# Single and paired edits in a minibinder for a PIG-L family deacetylase

The target was a PIG-L family deacetylase.

Target sequence: MSPSSLESMMGRRILLLSPHADDVAYSIGGIVARLSMRADLRLMTIFGYSGWALPQASCEKSADAISAEREREDRAYCARRWIDYDLLSCPDSFMMGYDKATELSLAATDDPRTEDVVNLIRNAVACRVPQVVLAPCGLGGHVDHQIVRIAADALHHIEVLYYEDVPYSSSLPLPELERQLAVQGLTPAMTADIEVVLESKCEDMWGYRSQTSASTISEMLLHAGRVGTGTARYAERLWRRLN

Starting binder sequence: MSEVEEMIREIRKLVRKYVLEYGLDSDEFEREAQELMEEVRRRLESGEEDYEGARRKIEEILERWIR

Modelled complex:
């Protein structure tokens, strides 16, 4: 039976695919907070080789130093939320020299990293034997998220649920995001109420000191609020493929 | 996987079993469990504690909560 509520995910082995250090905490940190201690969580960061950080965190640091700092931020998050951690040190879009426009517009099928990264993800997933995979929907741009989405689409005989990427999917007007999800053949799987854990999600996000600013928090709050329902003022949504 | 990470995984499995079986979901329980696990990890990493001692401490907390 495919999951339709957070209760149905309890006790399961769940693999969380994070394109970069921070993406799971930003996009589904509320779901994670509600599942912590109740599910067997593992987070896999794919593009762990990065030179990107906020200016105050990146001043005169090498890509290796920034990558190490981002890894420490991921590990601290995972320790707080009882998540086992895997790191793939694939080079991100920043290390490829992509400017912001290319990063947001390049199709993953045109990216030279895609075949190798998809194979690495496939092999890593096979080693962990998850019951459920949570993956980025990849909408709103960013080629790195799309590569992970392509890998998730290729997983067979495993339940895959797709989350709405913050900040990328969250940057689309809601009707446009929903139209693109439908065009991609995705249908609603669940809407998780995150109001009771919202403050702790913000605290988790601030733990990514090299990445998080007030605008990051504001973007998360706006998206969580706009996908909320009458009984769940702040929510996170998961989607599944049509059968 | 390091030996300490393996021990932490086994302790997490124990806690998860209690949480699911007895419905432990209070903020106070979660805070206490989190603080204890952080302390246990630190002591296992430093060698101040072995697995059996760490497991016993966790079991004592869990038993208190299910009474």
């Amino acid at each position: 039976m495919s999951p339709s509520s957070l209760e149905s995910m309890m006790g399961r082995r769940i693999l969380l695919l994070s394109p970069h250090a921070d993406d799971v905490a930003y996009s589904i940190g509320g779901i994670v907070a509600r599942l912590s201690m109740r599910a067997d969580l593992r987070l896999m960061t794919i593009f762990g080789y990065s030179g990107w950080a906020l200016p105050q965190a990146s001043c005169e640091k090498s890509a290796d130093a920034i990558s190490a700092e981002r890894e420490r931020e991921d590990r601290a998050y995972c320790a707080r939320r009882w998540i086992d951690y895997d790191l793939l040190s694939c080079p991100d879009s920043f290390m490829m020299g992509y400017d912001k426009a290319t990063e947001l517009s390049l199709a993953a099928t045109d990216d030279p990293r895609t075949e190798d990264v998809v194979n690495l993800i496939r092999n890593a997933v096979a080693c962990r034997v998850p019951q459920v995979v949570l993956a980025p929907c990849g909408l709103g741009g960013h080629v790195d998220h799309q590569i992970v989405r392509i890998a998730a689409d290729a997983l067979h005989h495993i339940e895959v649920l797709y989350y709405e990427d913050v900040p990328y999917s969250s940057s689309l007007p809601l009707p446009e995001l929903e139209r693109q999800l439908a065009v991609q053949g995705l249908t609603p799987a669940m809407t998780a109420d995150i109001e009771v854990v919202l403050e702790s999600k913000c605290e988790d996000m601030w733990g990514y000191r090299s990445q998080t600013s007030a605008s990051t928090i504001s973007e998360m709050l706006l998206h969580a609020g706009r996908v909320g329902t009458g009984t769940a003022r702040y929510a996170e949504r998961l989607w599944r493929r049509l059968n | 996987m390091s030996e300490v990470e393996e021990m932490i995984r086994e302790i997490r499995k124990l806690v998860r079993k209690y949480v699911l079986e007895y419905g432990l979901d209070s903020d106070e329980f979660e805070r206490e469990a989190q603080e204890l696990m952080e302390e246990v990890r630190r002591r296992l990493e430093s060698g101040e504690e072995d697995y059996e001692g760490a497991r016993r401490k966790i079991e004592e907390i869990l038993e208190r909560w299910i009474r």

All structures and binding effects described here were predicted by computation, and none was measured experimentally.

## 1. Variant R9E

R9E came out far behind the starting design in the prediction. In the binder's first helix, Arg9 had formed a salt bridge with target Asp84 while lying near the like-charged target Arg42. Glu9 reversed this arrangement, pairing with Arg42 but placing its negative charge against Asp84. Complementing Asp84 therefore appeared to matter more, and the starting design remained the reference.

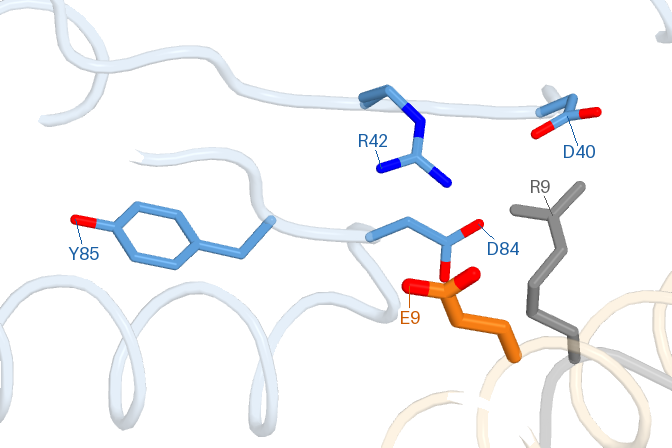
R9E near target Asp40, Arg42, Asp84 and Tyr85, with the old side chain in gray, the new one in orange and target residues in blue. Dashes in these pictures mark polar contacts in a single prediction; the text goes by what most predictions agree on, which may be fewer bonds.

## 2. Variant Q34W

Q34W was predicted to bind more weakly. Gln34, in the binder's second helix, had rested against target Arg80 and hydrogen-bonded to target Trp82. Trp34 touched target Met37 and Arg80 and bonded to the Arg80 backbone, but lost the bond to Trp82. The new contacts apparently did not compensate, and the edit was dropped.

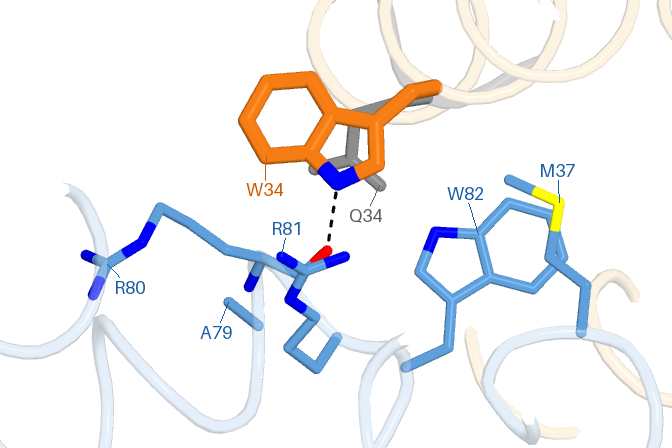
Q34W with target Met37, Ala79, Arg80, Arg81 and Trp82.

## 3. Variant Q34N

Q34N ranked higher and became the reference. Asn34 gave up the contact with target Arg80 but preserved the hydrogen bond to target Trp82. Asparagine carries the same amide as glutamine on a shorter chain, which may have allowed that bond to form with less loss of flexibility.

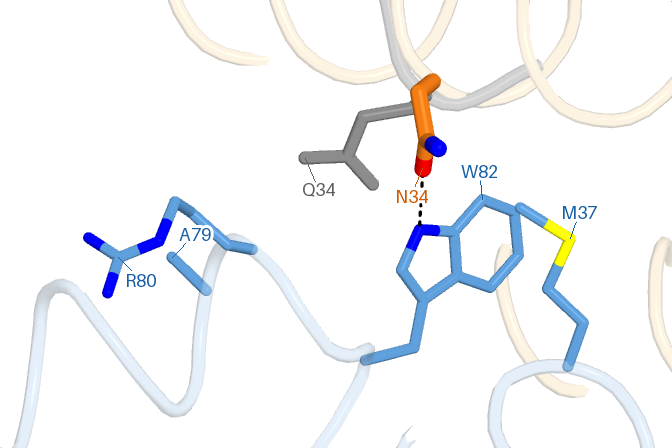
Q34N with target Met37, Ala79, Arg80 and Trp82.

## 4. Variant M37R

With M37R, the modelled interface deteriorated sharply. Binder Met37, in the second helix, had lain against target Trp82. The arginine variant could not be placed reliably on the target, so its contacts were unknown. A charged group may have been a poor substitute for methionine's nonpolar surface, and Met37 was retained.

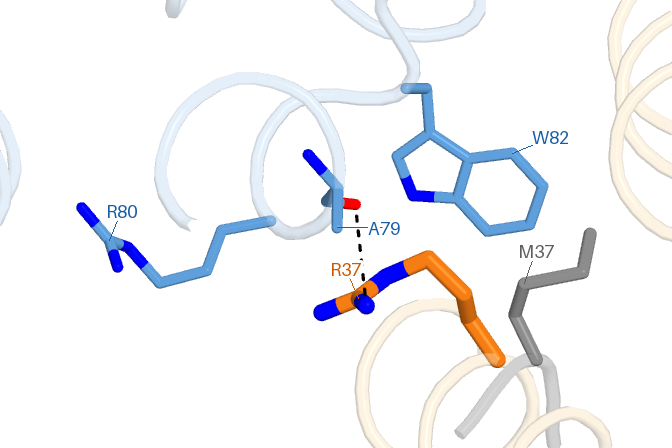
M37R with target Ala79, Arg80 and Trp82.

## 5. Variant I61F

I61F was predicted to be helpful and joined Q34N in the reference. Neither isoleucine nor phenylalanine at this position in the binder's third helix touched the target consistently, so the contacts did not explain the gain. An effect on packing within the binder was one possibility.

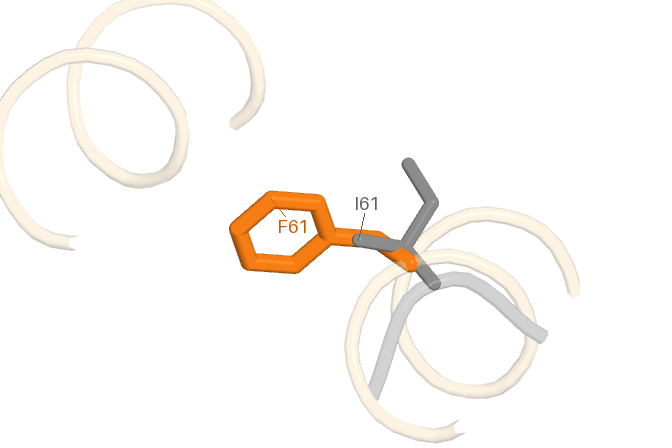
I61F, with no target residue close enough to be drawn.

## 6. Variant R9H, R12H

R9H and R12H together came out ahead in the prediction, and both were carried forward. Each of these first-helix arginines had formed a salt bridge with target Asp84, and each histidine hydrogen-bonded to it instead. His12 stayed against target Trp82 and traded a bond to the backbone of target Ile83 for packing against that residue. Elsewhere, binder Phe29 replaced Glu30 and Ala33 against target Met37, and binder Arg41 reached target Ala79.

Largely neutral histidines may have satisfied Asp84 while relieving the repulsion between binder position 9 and target Arg42. Neither edit was tested alone, so the gain belonged to the pair.

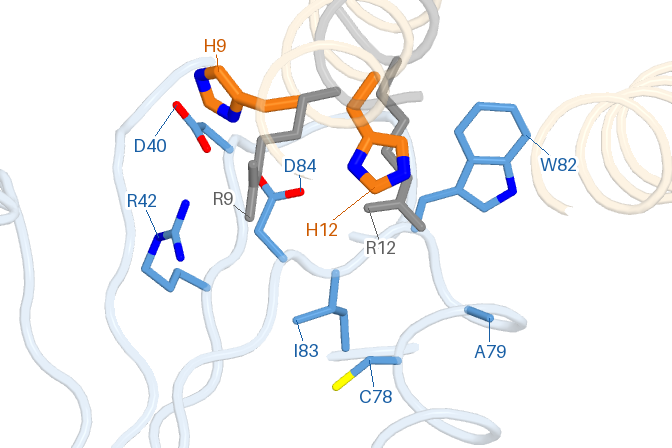
R9H and R12H with target Asp40, Arg42, Cys78, Ala79, Trp82, Ile83 and Asp84.

## 7. Variant R16I, D25K

R16I with D25K ranked level with the reference and was not adopted. Arg16, in the binder's first helix, had lain along target Met37, Arg38, Ala39 and Asp40, forming a salt bridge with Asp40. Ile16 covered the same stretch without the bridge, and binder Leu20 gained contact with target Met10. Binder loop position 25 only grazed target Arg38 with either charge. The salt bridge thus seemed dispensable, at least in this combination.

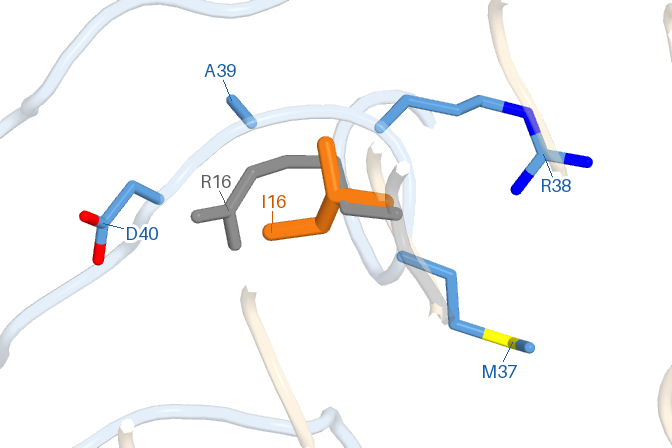
R16I with target Met37, Arg38, Ala39 and Asp40.

## 8. Variant M37V

M37V was predicted to be harmful and was discarded. Binder Val37 still touched target Trp82, but His9 no longer packed against target Asp84, and His12 lost its Asp84 hydrogen bond and its contact with target Ile83. Gains elsewhere, including a bond from binder Arg16 to the backbone of target Ala39, did not offset this. The short, branched valine may have seated the binder differently from the longer methionine.

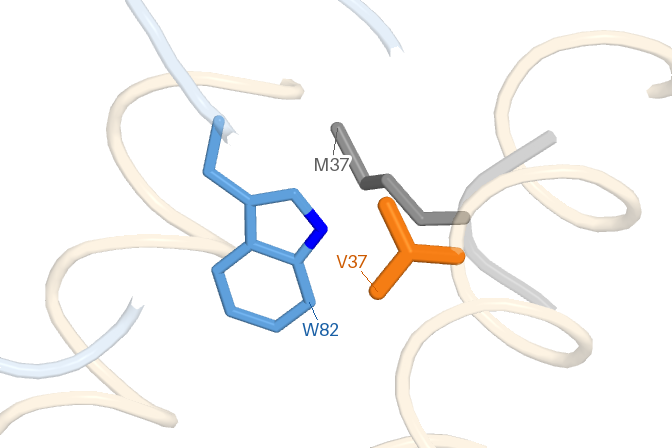
M37V with target Trp82.

## 9. Variant R16M, A33L

The combination of R16M and A33L was predicted to be harmless but no better, leaving the reference unchanged. Met16 lost the salt bridge with target Asp40, yet still covered target Met37 through Asp40 and also reached Gly11. In the binder's second helix, Leu33 touched target Trp82 as alanine had. Amid other small shifts, binder Val15 replaced Phe29 against target Met37. Again, packing at position 16 appeared more important than charge.

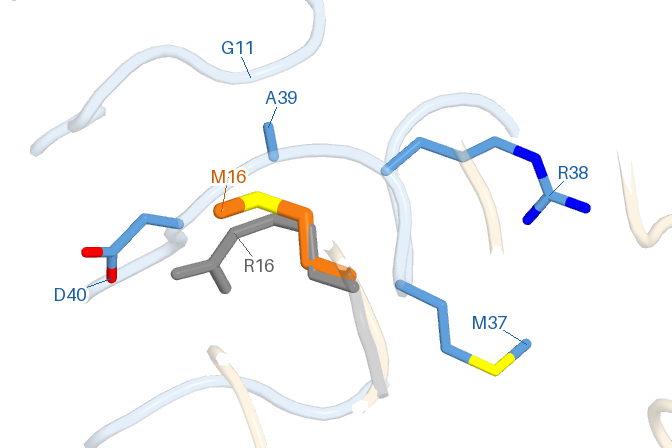
R16M with target Gly11, Met37, Arg38, Ala39 and Asp40.

## 10. Variant E5N

E5N made no appreciable difference in the prediction and was not kept. Glu5, early in the binder's first helix, had formed a salt bridge with target Arg75, whereas Asn5 had no lasting target contact. The bridge probably contributed little, as is common for ion pairs exposed to water.

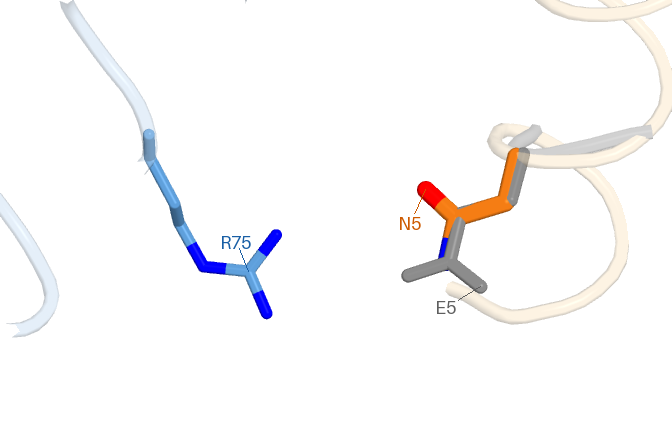
E5N with target Arg75.

## 11. Variant N34I

N34I ranked lower, so Asn34 stayed. Isoleucine's side chain cannot hydrogen-bond, and it exchanged the bond to target Trp82 for contact with target Met37. Binder His12 also lost its hold on target Ile83 and Asp84, while binder Glu30 and Ala33 replaced Phe29 against target Met37. Both tryptophan and isoleucine had now fallen behind an amide here, suggesting that the bond to Trp82 outweighed added hydrophobic surface.

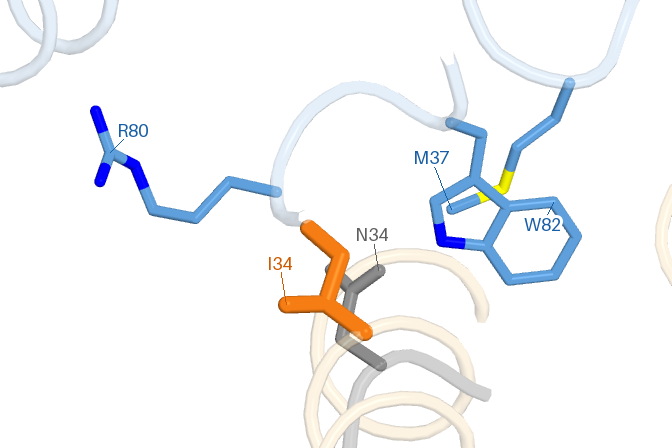
N34I with target Met37, Arg80 and Trp82.

## 12. Variant E5D, H12K

The variant carrying E5D and H12K was predicted to bind more weakly, and neither edit was kept. The shorter Asp5 did not maintain the salt bridge with target Arg75. Lys12 stayed against target Trp82 and replaced the hydrogen bond to target Asp84 with a salt bridge, but lost target Ile83. Binder Arg41 also left target Ala79. Since E5N had removed the Arg75 bridge without cost, H12K was the likelier cause, although this pair could not establish that.

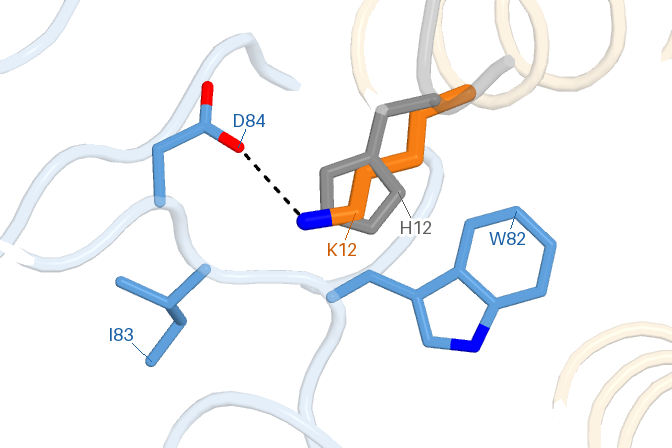
H12K with target Trp82, Ile83 and Asp84.

## 13. Variant V15W

The modelled interface deteriorated with V15W, which was set aside. Both valine and tryptophan at this first-helix position touched target Trp82, and the variant added a backbone hydrogen bond between binder Leu24 and target Arg38. The contacts gave no clear reason for the decline, although the large indole ring may have crowded the space beside Trp82.

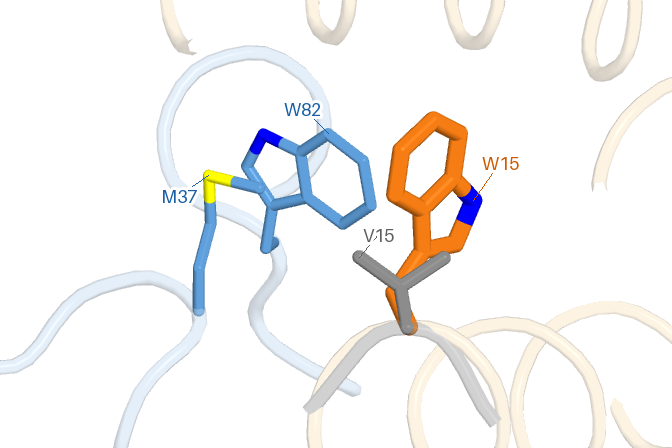
V15W with target Met37 and Trp82.

## 14. Variant R16Y, L20K

R16Y with L20K came out far behind in the prediction and was rejected. Tyr16 reached target Gly11 but lost contact with target Met37 and the salt bridge with Asp40. Further along the binder's first helix, Leu20 had rested on target Arg38, whereas Lys20 only brushed Gly11. Earlier variants had tolerated losing the Asp40 bridge, so reduced packing on this target loop was a more plausible cause, perhaps with repulsion between Lys20 and Arg38. The two edits' effects could not be separated.

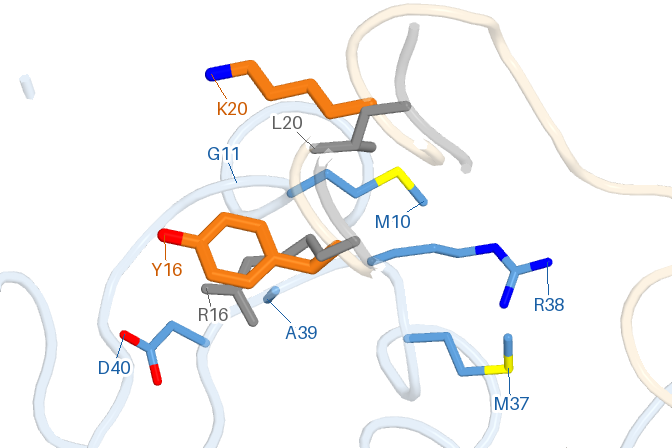
R16Y and L20K with target Met10, Gly11, Met37, Arg38, Ala39 and Asp40.

## 15. Variant F29H

F29H was predicted to be strongly harmful, and Phe29 was retained. This second-helix phenylalanine had lain against target Met37, while the smaller, more polar histidine made no consistent target contact. A nonpolar ring suits methionine well. However, the R16M, A33L variant had lost this contact without penalty, so Phe29 may also have supported the binder's own fold.

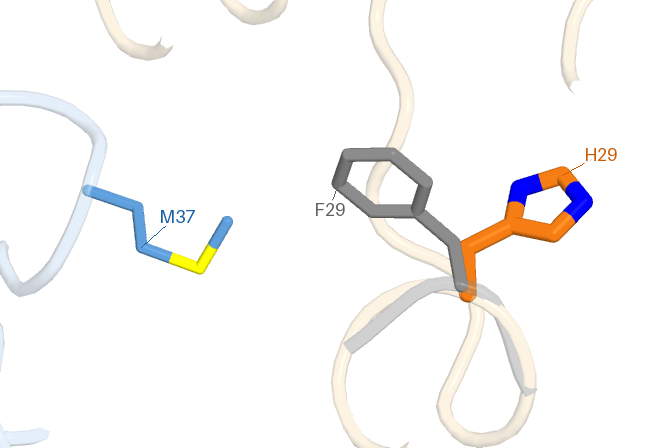
F29H with target Met37.

## 16. Variant R41I

R41I ranked about the same as the reference and was not carried forward. Arg41, in the binder's second helix, had rested on target Ala79, which Ile41 scarcely reached. Binder Glu30 gained contact with target Met37, and the backbone of binder Leu24 bonded to target Arg38. Either the Ala79 contact was minor or these gains balanced its weakening.

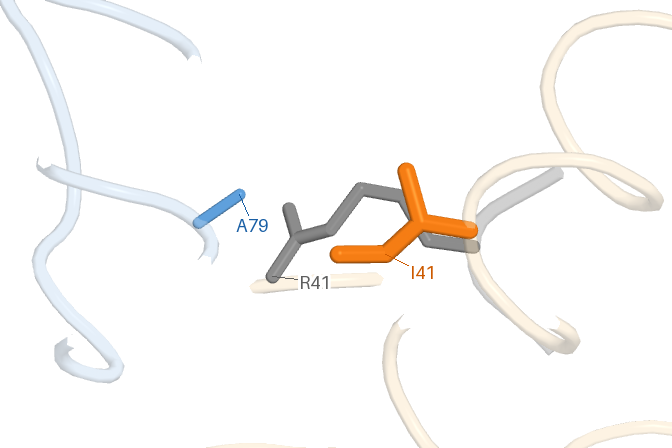
R41I with target Ala79.

## 17. Variant H12K

H12K alone ranked lower, so His12 remained. As before, Lys12 touched target Trp82 and formed a salt bridge with target Asp84, but lost target Ile83. The edit was thus unfavorable even without E5D. Histidine's compact ring seemed to combine packing and hydrogen bonding here better than a flexible, charged chain did.

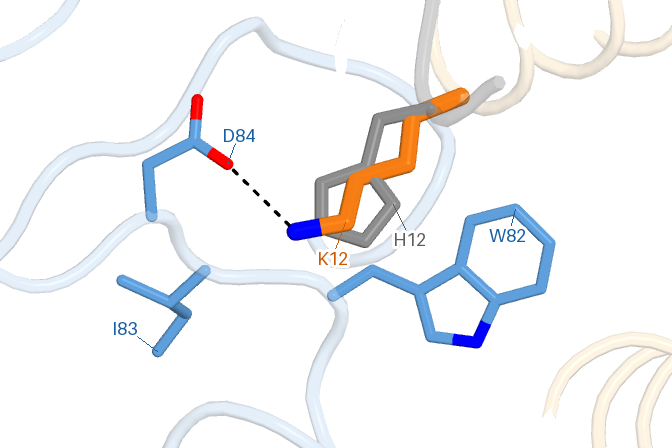
H12K with target Trp82, Ile83 and Asp84.

## 18. Variant H9N, H12V

H9N with H12V was predicted to bind much more weakly and was not adopted. Both hydrogen bonds from these positions to target Asp84 disappeared, and the binder shifted on the target. Asn9 only grazed target Arg75, while Val12 lay against target Ala79 and Trp82. Binder Arg16 left target Met37, Arg38 and Ala39 and bonded to the backbones of target Leu41 and Trp82. The histidines may jointly have held the first helix in register.

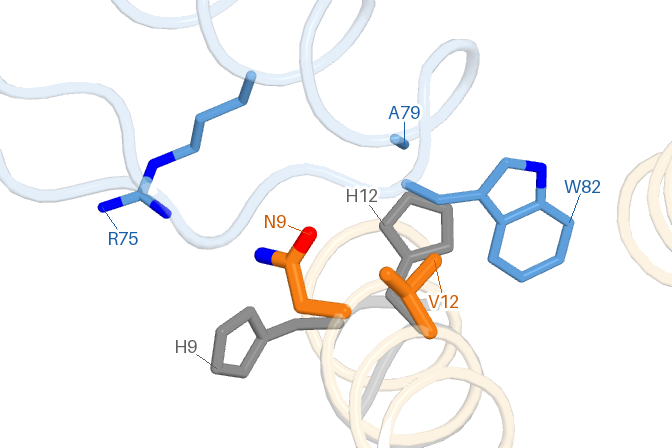
H9N and H12V with target Arg75, Ala79 and Trp82, with the old binder laid onto the new pose.

## Best design

The best design carried R9H, R12H, Q34N and I61F. It ranked far higher than the starting design, and its interface was predicted with confidence.

Final binder sequence: MSEVEEMIHEIHKLVRKYVLEYGLDSDEFEREANELMEEVRRRLESGEEDYEGARRKIEEFLERWIR

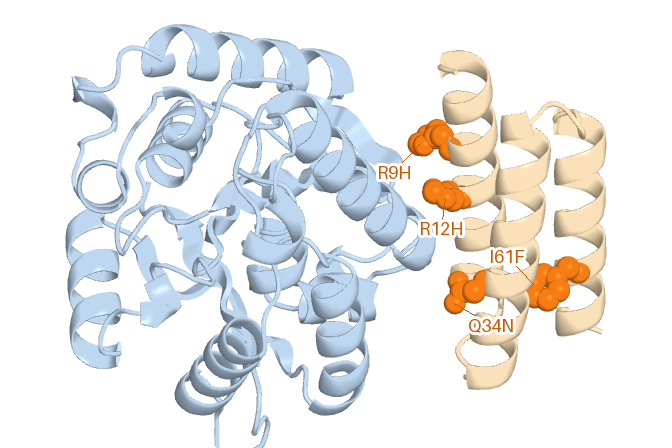
The final complex, with the target in pale blue, the binder in pale orange and side chains that differ from the start as orange spheres.

## What the predictions favored for this target

The modelled interface centered on target Trp82 and Asp84 and the stretch from target Met37 to Asp40. At Asp84, the predictions favored histidines at binder positions 9 and 12, with His12 also packing against target Trp82 and Ile83. Around Trp82, they favored a short hydrogen-bonding amide at binder position 34, methionine at 37 and valine over tryptophan at 15. Against target Met37 and Arg38, they favored keeping the nonpolar Phe29 and, on evidence from a paired edit, Leu20. Phenylalanine was preferred to isoleucine at binder position 61, away from the interface.

Salt bridges to target Arg75 and Asp40 appeared optional. Binder position 16 accepted arginine or, in paired edits, isoleucine or methionine, all of which covered target Met37 through Asp40.

The predictions disfavored a negative charge at binder position 9, lysine at 12, hydrophobic replacements at 34, arginine or valine at 37 and histidine at 29. The largest predicted losses also included the paired edits that pulled the binder off target Asp84 or reduced its packing on target Met37 and Arg38.